# Antibody recognition of a transglycosylase SLT domain-containing protein

The target is a bacterial transglycosylase SLT domain-containing protein.

Target sequence: MLGALLVIDAPPVHFERGQGVVTTDEEVAATRIAVGAALRAHLRDRRSALSEEETERVIEAVLRSSRRYELDPYLVTAVLIVESDARPWAESGKGAIGLMQVMPHMAEKLPISGNLATIESNVEAGCFILADNIRRLGEARGISSYFWGRRIRGVAYLQKVQRARERVRAARAG

Starting antibody Fv, with each chain numbered sequentially: VH: QVQLVQSGAEVKKPGASVKVSCKAFGYTFTSYLLHWVRQAPGQGLEWVGWIVPLLGKTRYAQKFQGRVTMTRDTSISTAYMELSRLRSDDTAVYYCARAESLALYWFVSWGQGTMVTVSS VL: DIQMTQSPSSVSASVGDRVTIACQASQYVDGDLNWYQQRPGKAPQLLIYKASSLQSGVPSRFSGSGSGTDFTLTINSLQPEDFATYYCQQDYGPYDTFGGGTKLEIK

Predicted starting complex, target first:
């Protein structure tokens, strides 16, 4: 929960959430390694121009925002891979921006600070929306709604995200 | 059952301030945006602003900038709207309304309204 | 700010009639347009969200359509309880705005 975005070194804010909250230094480290491994494998496969410095910022943004909004960091990683191939510069034909493919008007509408073009703010905005969807609809429908919006018309997106999530989870050293 | 219970009617003089409360029941107070909407007698609905109870972050309609302050106390699931330097045209029923979520802003539950009368 | 224009401002109709109420946004709002019913002396109640989605518990005689800037609320086969004031509201922009309202009166 929240208010909550308090600076206290306390447990994460309690929302209804997806699976998994990273809570120990060892778990954080293992999660960081798995997220990093999955991202680097995907970037290699896509021959991405993302720098190592930018890759580290993506990893940190995933860990930070997933903790803040009580999301599974493997799910967040899967969504940003599916949405943008992990490219911070991605822009869709309809104007969705960045790693999590957030529409610019949502940045103005939502209670989130920062420039949507940055790695950190984009991941946070996407996580805010995703967490809100999951709290409202449950995990499966919440994930689907991230793509479909107000009317879910199929399962292909959910399946794609869950397959990516399984691959991220499998990258964990173990 | 979701319920929003507002404080009672207020009569104020021009130049004074009023603080209206809205207590939430039947849901997790911090998981939803709370909006304030007013309606002058015989008139339409006018959005005043919203608060994120989780964060304390607010947004106010331009018309009310500098005169309205929205706060909350999460320990008692209560939101507040304070309007200062009251004028006779601030006479209205003030509603709190809960949004569908933190990101979906249509108003699914409304308080009963608080009549604020500003007269000399 | 996005201005919302409702028409007509009032309409007289009989039980059983079909009524259509229009709402126009001054700027593009995608499908982020909601409809509320307000009976005299009562708080408003949500009817339609996201232009065309019917809120739980609302009778199927209510429907909404439109996207972009032009939206319509339709009430088929009016019932006595439908005589009320109807408001549209956009939540696309950073500041919500309501239409001026349409009062539906019994003929």
């Amino acid at each position: 929960m929240l208010g909550a975005l308090l600076v206290i070194d306390a447990p994460p804010v309690h929302f209804e959430r997806g699976q998994g909250v990273v809570t120990t230094d060892e778990e954080v480290a293992a999660t960081r390694i798995a997220v990093g491994a999955a991202l680097r494998a995907h970037l290699r496969d896509r021959r991405s121009a993302l720098s190592e410095e930018e890759t580290e910022r993506v990893i940190e943004a995933v860990l930070r925002s997933s903790r803040r909004y009580e999301l599974d960091p493997y799910l967040v990683t899967a969504v940003l891979i599916v949405e943008s191939d992990a490219r911070p510069w991605a822009e869709s034909g309809k104007g969705a921006i960045g790693l999590m493919q957030v529409m610019p008007h949502m940045a103005e509408k939502l209670p989130i600070s920062g420039n949507l073009a940055t790695i950190e703010s984009n991941v946070e905005a996407g996580c805010f929306i995703l967490a809100d969807n999951i709290r409202r609809l449950g995990e499966a429908r919440g994930i689907s709604s991230y793509f479909w919006g107000r009317r879910i018309r199929g399962v292909a997106y959910l399946q794609k995200v869950q397959r990516a999530r399984e691959r991220v989870r499998a990258a964990r050293a173990g | 059952q979701v319920q929003l219970v507002q404080s009672g009617a207020e009569v104020k003089k021009p130049g004074a301030s009023v603080k209206v409360s809205c207590k939430a029941f039947g849901y997790t107070f911090t998981s939803y945006l709370l909006h304030w909407v007013r309606q002058a007698p015989g008139q339409g609905l006018e959005w005043v602003g919203w608060i994120v109870p989780l964060l304390g972050k607010t947004r106010y309609a331009q018309k009310f900038q500098g005169r309205v302050t929205m706060t909350r106390d999460t320990s008692i699931s209560t939101a507040y709207m304070e309007l200062s330097r009251l004028r006779s045209d601030d006479t209205a029923v003030y509603y709190c309304a809960r949004a569908e979520s933190l990101a979906l802003y249509w108003f699914v539950s409304w308080g009963q309204g608080t009549m604020v009368t500003v007269s000399s | 700010d996005i201005q919302m224009t409702q028409s007509p401002s009032s309409v007289s109709a009989s039980v059983g009639d079909r009524v259509t109420i229009a709402c126009q946004a001054s700027q593009y709002v995608d499908g982020d347009l909601n409809w509320y019913q307000q009976r005299p002396g009562k708080a408003p109640q949500l009817l339609i969200y996201k232009a065309s989605s019917l809120q739980s518990g609302v009778p199927s005689r209510f429907s909404g359509s439109g996207s972009g800037t032009d939206f319509t609320l339709t009430i088929n086969s009016l019932q006595p309880e439908d005589f009320a004031t109807y408001y549209c509201q956009q939540d696309y922009g950073p500041y919500d705005t309501f239409g001026g309202g349409t009062k539906l009166e019994i003929k």

All structures and binding effects here are model predictions, and experiments might show otherwise.

## CDR-L3 and CDR-H1

The first mutant has alanine in place of light Pro94, whose ring rests against target Glu108. With this swap, predicted binding improves, and the mutant becomes the reference, the design on which further swaps are made and judged.

Alanine only grazes target Glu108 and Lys109, but the antibody shifts. The heavy Ala103 backbone gains a hydrogen bond to target Lys109 as heavy Tyr105 loses its own, and light Lys50 escapes the like charge of target Arg150. The benefit probably comes from this resettling.

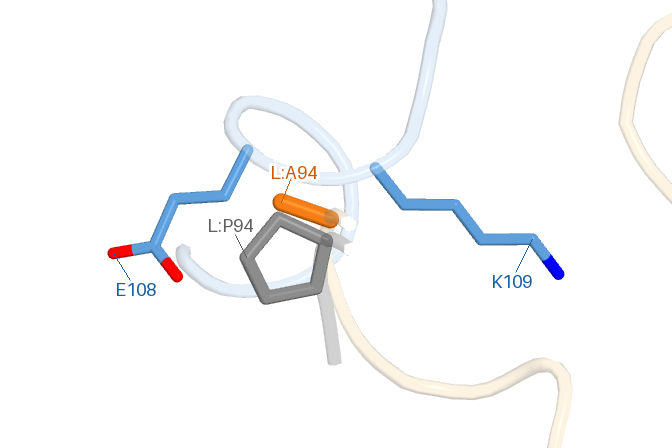
Alanine (orange) in place of light Pro94 (gray), with target Glu108 and Lys109 (blue). Only one of the repeated predictions is pictured each time, with dashes for its possible hydrogen bonds; some don't hold up in repeat predictions, and the text doesn't count them.

Next comes arginine in place of heavy Leu33, which has no lasting target contact. If the antibody takes this swap, its complex is expected to form far less readily. No reliable bound structure emerges, so the cause is unclear.

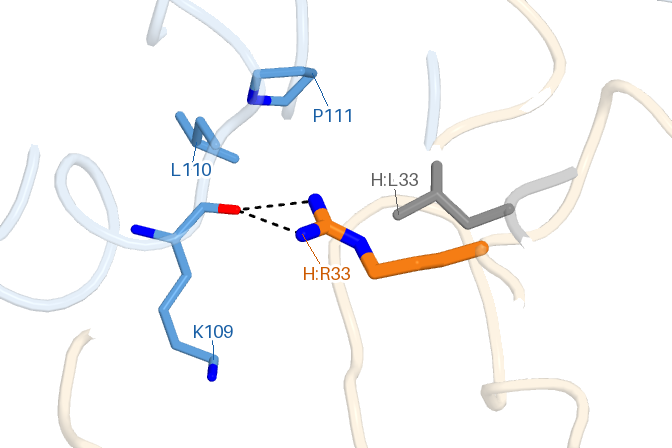
Arginine in place of heavy Leu33, with target Lys109, Leu110 and Pro111.

A double mutant puts tryptophan in place of light Tyr92, which lies against target His105, and proline in place of light Gly93, which brushes target Lys109. The direction of predicted binding is steeply downward, and the complex is poorly defined. Either the larger ring or the stiffer backbone could be responsible.

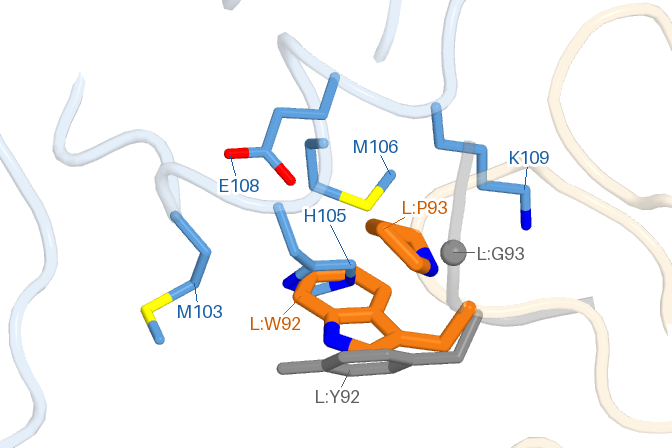
Tryptophan and proline in place of light Tyr92 and Gly93, overlaid on the reference pose, with target His105, Glu108 and Lys109.

## CDR-H2 and the target loop around Pro111

Arginine in place of heavy Lys57 alters a side chain that leans on target Pro111. This variant of the reference is a weaker predicted binder. Arginine keeps that contact, hydrogen-bonds to the proline's backbone and forms a salt bridge with target Glu124. It also approaches target Arg68, and repulsion may outweigh those gains.

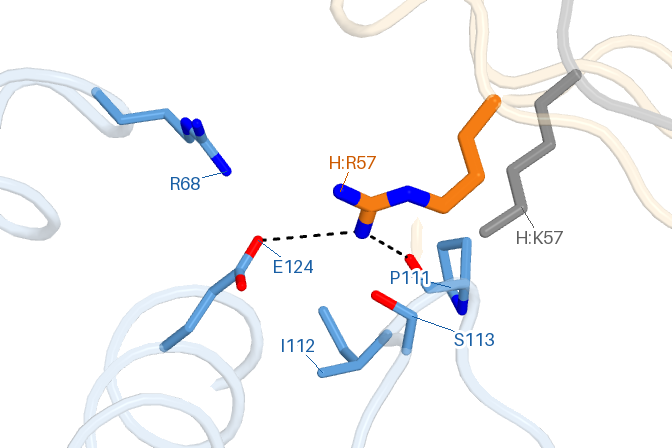
Arginine in place of heavy Lys57, with target Arg68, Pro111 and Glu124.

Heavy Arg59 hydrogen-bonds to the backbone of target Glu108, Lys109 and Leu110. With aspartate in its place, modelled binding weakens greatly, leaving no trustworthy pose. A short carboxylate cannot donate hydrogen bonds to backbone carbonyls, and target Glu108 may repel it.

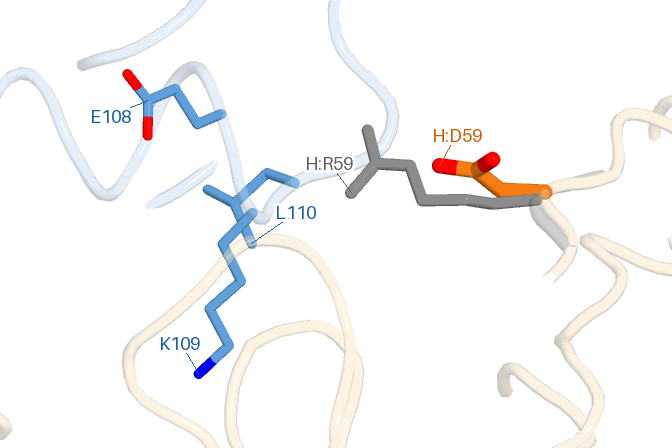
Aspartate in place of heavy Arg59, overlaid on the reference pose, with target Glu108, Lys109 and Leu110.

## Around target Asp132, Arg150 and His105

Another mutant has lysine in place of heavy Ser101, a hydrogen-bond partner of target Asp132. If this swap is made, the complex is predicted to form much less readily. Its geometry is uncertain, but lysine may be too long for the site and unwelcome beside target Arg135 and Arg136.

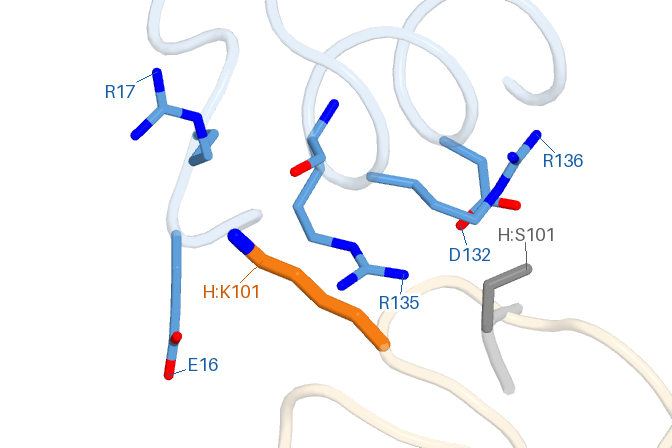
Lysine in place of heavy Ser101, with target Asp132, Arg135 and Arg136.

Threonine in place of heavy Ser31, which skims target His14 and Arg135, comes with tyrosine in place of light Asp30, which forms a salt bridge with target Arg150. Computed binding heads sharply downward, with no settled pose. Losing the charge pair is a plausible cause, though the swaps are not separated.

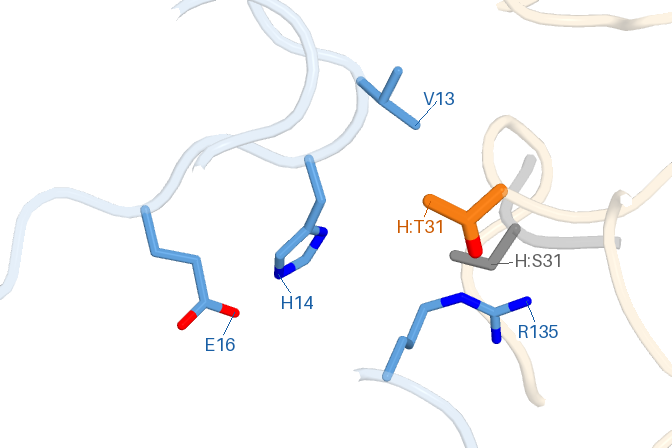
Threonine in place of heavy Ser31, with target His14 and Arg135.

Histidine in place of light Tyr92 changes the ring that meets target His105. This mutant is expected to be a far weaker binder than the reference. It cannot be placed reliably, but a smaller, more polar ring may cover that surface poorly.

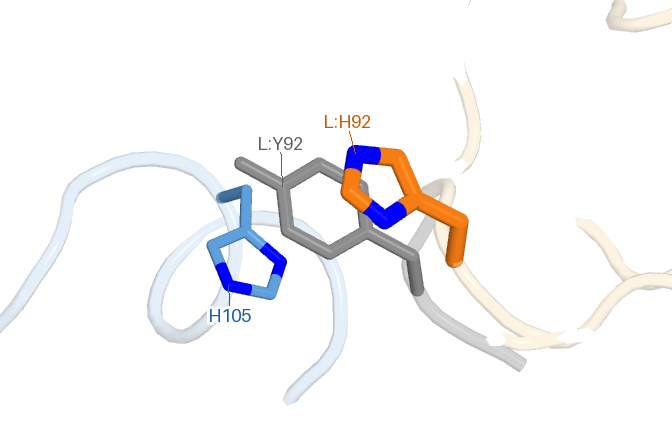
Histidine in place of light Tyr92, with target His105.

## CDR-H3 and CDR-H2

The backbone of heavy Ala103 hydrogen-bonds to target Lys109 and Asp132. With glutamate in place of this alanine, predicted binding weakens severely. No dependable structure results; the likely difficulty is burying a negative charge beside target Asp132 and the nonpolar Phe128 and Ile129.

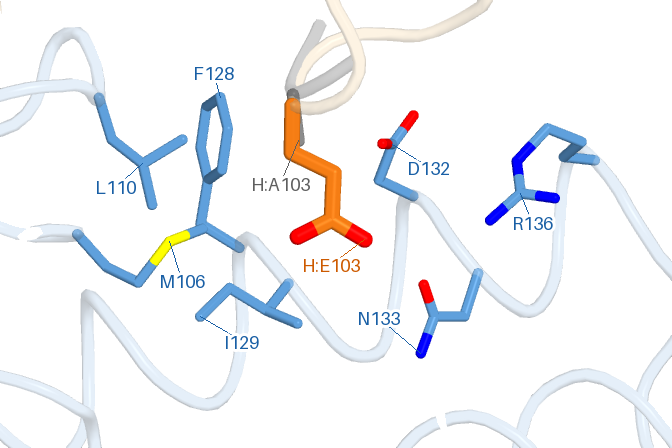
Glutamate in place of heavy Ala103, with target Phe128, Ile129 and Asp132.

Tyrosine in place of heavy Lys57 revisits the contact with target Pro111. If the antibody carries this swap, the modelled complex forms less readily. Tyrosine still meets the proline and hydrogen-bonds to target Arg68. Target Lys109 gains bonds to heavy Tyr105 and light Asp32 but loses that to heavy Ala103. These contacts do not clearly explain the decline.

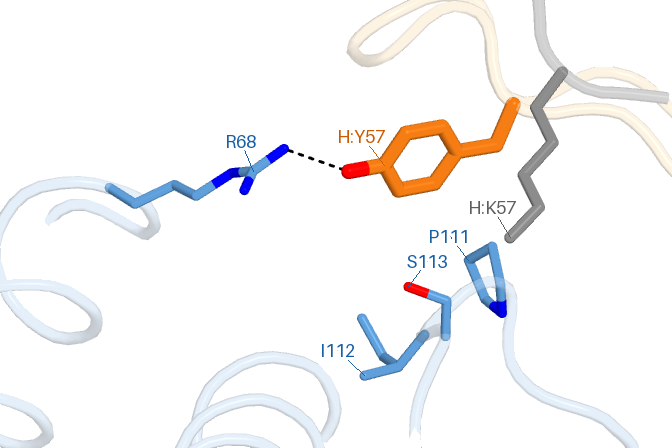
Tyrosine in place of heavy Lys57, with target Arg68 and Pro111.

Tryptophan in place of heavy Leu55, which lightly contacts target Pro11 and Arg68, accompanies proline in place of heavy Ala103, the backbone partner of target Lys109 and Asp132. Predicted binding turns strongly downward, and the pose is unresolved. Proline removes a backbone hydrogen-bond donor and tryptophan adds bulk, so either could contribute.

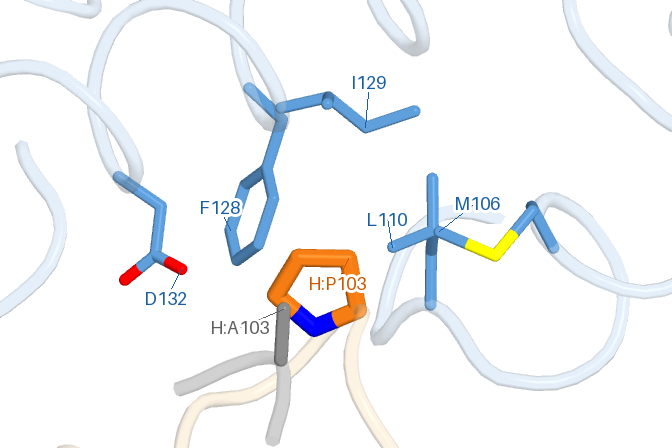
Proline in place of heavy Ala103, with target Phe128, Ile129 and Asp132.

## CDR-L1 and target Arg150

Tryptophan in place of light Asp30 replaces a salt-bridge partner of target Arg150. Relative to the reference, this is a much weaker predicted binder, with no convincing bound arrangement. Both mutants with a ring here fare badly, suggesting that a small acid suits the position.

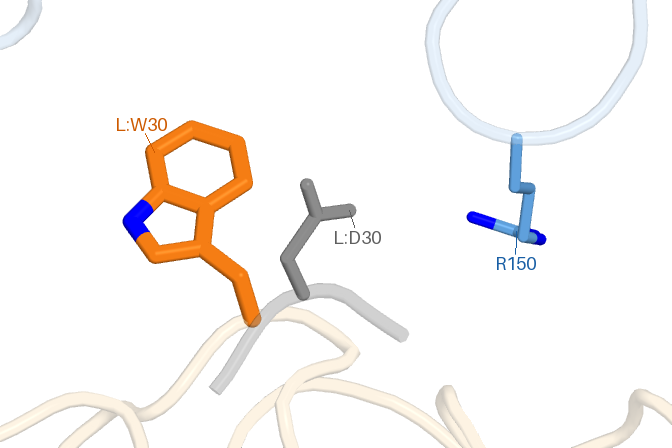
Tryptophan in place of light Asp30, with target Arg150.

Neighboring light Gly31 scarcely reaches target Arg150. With tyrosine in its place, computed binding holds about steady, and the reference keeps glycine. The ring does settle against the arginine, but apparently brings no net benefit.

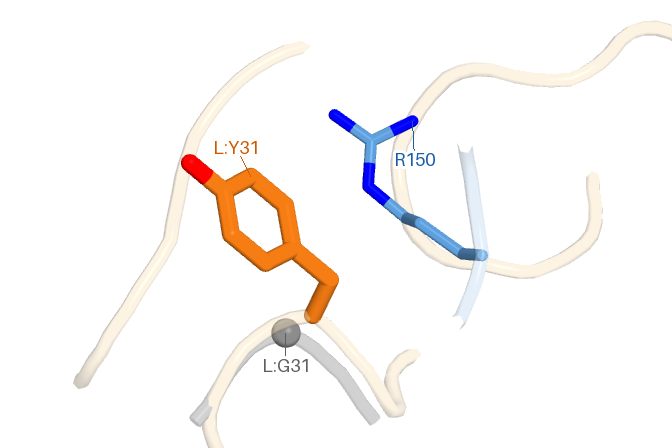
Tyrosine in place of light Gly31, with target Arg150.

## The target helix bearing Phe128, and its surroundings

The next mutant has valine in place of heavy Ala103, whose backbone bonds to target Lys109 and Asp132. If the antibody takes this swap, its complex is predicted to form more readily. Valine joins light Ala94 in the reference.

The branched side chain nestles against target Phe128, Ile129 and Asp132. Heavy Leu55 now meets target Pro111, while heavy Lys57 and Tyr105 hydrogen-bond to target Ser113 and the Lys109 backbone, respectively. Valine probably fills nonpolar space that alanine leaves open, without glutamate's charge or proline's backbone constraint.

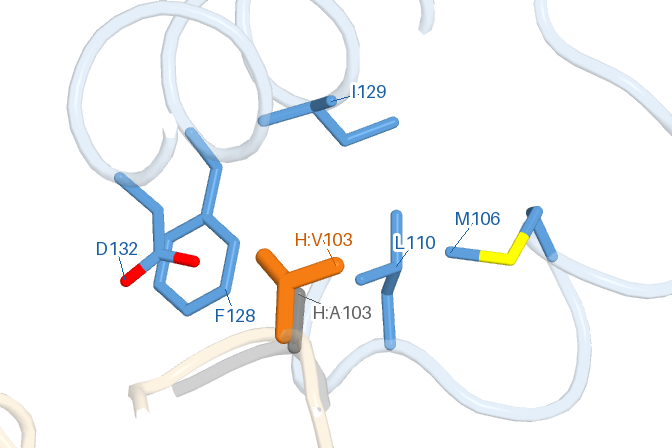
Valine in place of heavy Ala103, with target Phe128, Ile129 and Asp132.

Tyrosine in place of heavy Ser31, at the edge of target Arg135, is paired with threonine in place of light Tyr92, which covers target His105. The predicted direction for binding is downward. The new tyrosine lies along target Arg135, but threonine only grazes target His105 and Lys109. Light Tyr49 gains contact with target Arg150, and light Asp32 loses its salt bridge to target Lys109. Losing light Tyr92 may be the cost, consistent with the earlier mutants, although this pair cannot establish it.

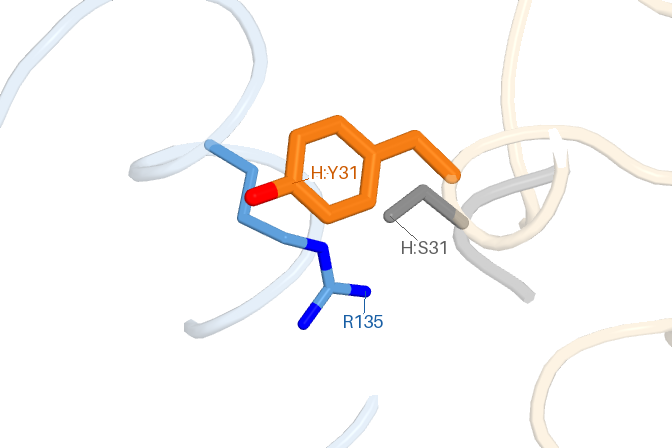
Tyrosine in place of heavy Ser31, with target Arg135.

Arginine in place of heavy Leu33, still without a steady target partner, now comes with glutamate in place of light Lys50, whose backbone hydrogen-bonds to target Arg150. This variant is a stronger predicted binder than the reference, and both swaps are kept.

The glutamate lies against target Arg150 in a salt bridge, and the new arginine hydrogen-bonds to the target Lys109 backbone. Heavy Leu102 gains contact with target Asp132, and the light Tyr92 backbone bonds to target His105. Meanwhile, heavy Lys57 releases target Ser113, and heavy Arg59 releases target Lys109 and Leu110. Better charge pairing plausibly helps, but neither swap can take sole credit. Since heavy Arg33 alone fares badly in the earlier reference, its effect may depend on light Glu50, heavy Val103 or both.

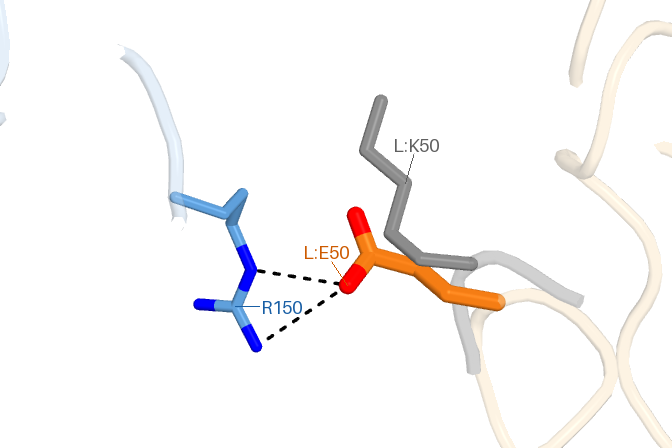
Glutamate in place of light Lys50, with target Arg150.

## The interface as a whole

The best design combines light Ala94 and Glu50 with heavy Val103 and Arg33. It is predicted to bind far better than the start, through a confidently modelled interface.

Its sequence: VH: QVQLVQSGAEVKKPGASVKVSCKAFGYTFTSYRLHWVRQAPGQGLEWVGWIVPLLGKTRYAQKFQGRVTMTRDTSISTAYMELSRLRSDDTAVYYCARAESLVLYWFVSWGQGTMVTVSS VL: DIQMTQSPSSVSASVGDRVTIACQASQYVDGDLNWYQQRPGKAPQLLIYEASSLQSGVPSRFSGSGSGTDFTLTINSLQPEDFATYYCQQDYGAYDTFGGGTKLEIK

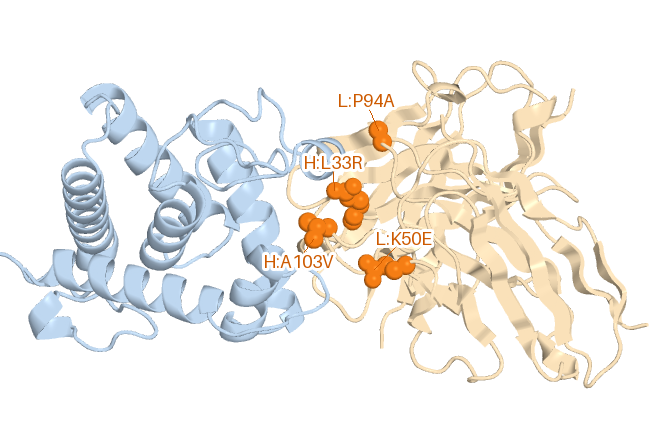
The final complex, with the target pale blue, the antibody pale orange and side chains that differ from the start as orange spheres.

The predictions favor a close nonpolar fit around target Phe128 and Ile129, supplied by heavy Leu102 and Val103, with their backbones and the small polar heavy Ser101 hydrogen-bonding to target Asp132. Target Pro111 calls for the nonpolar surfaces of heavy Trp50, Val52 and Leu55, with lysine preferred to arginine or tyrosine at heavy 57. The target backbone at Glu108 and Lys109 suits long hydrogen-bond donors: heavy Arg59 and, in the final setting, heavy Arg33.

On the light chain, the predictions favor tyrosine at 92 against target His105, alanine over proline at 94, and acids at 30 and 50 near target Arg150. They disfavor glutamate at heavy 103, lysine at heavy 101, aspartate at heavy 59 and a bulky ring at light 30. As heavy 57 and light 31 illustrate, added contacts alone do not ensure better predicted binding.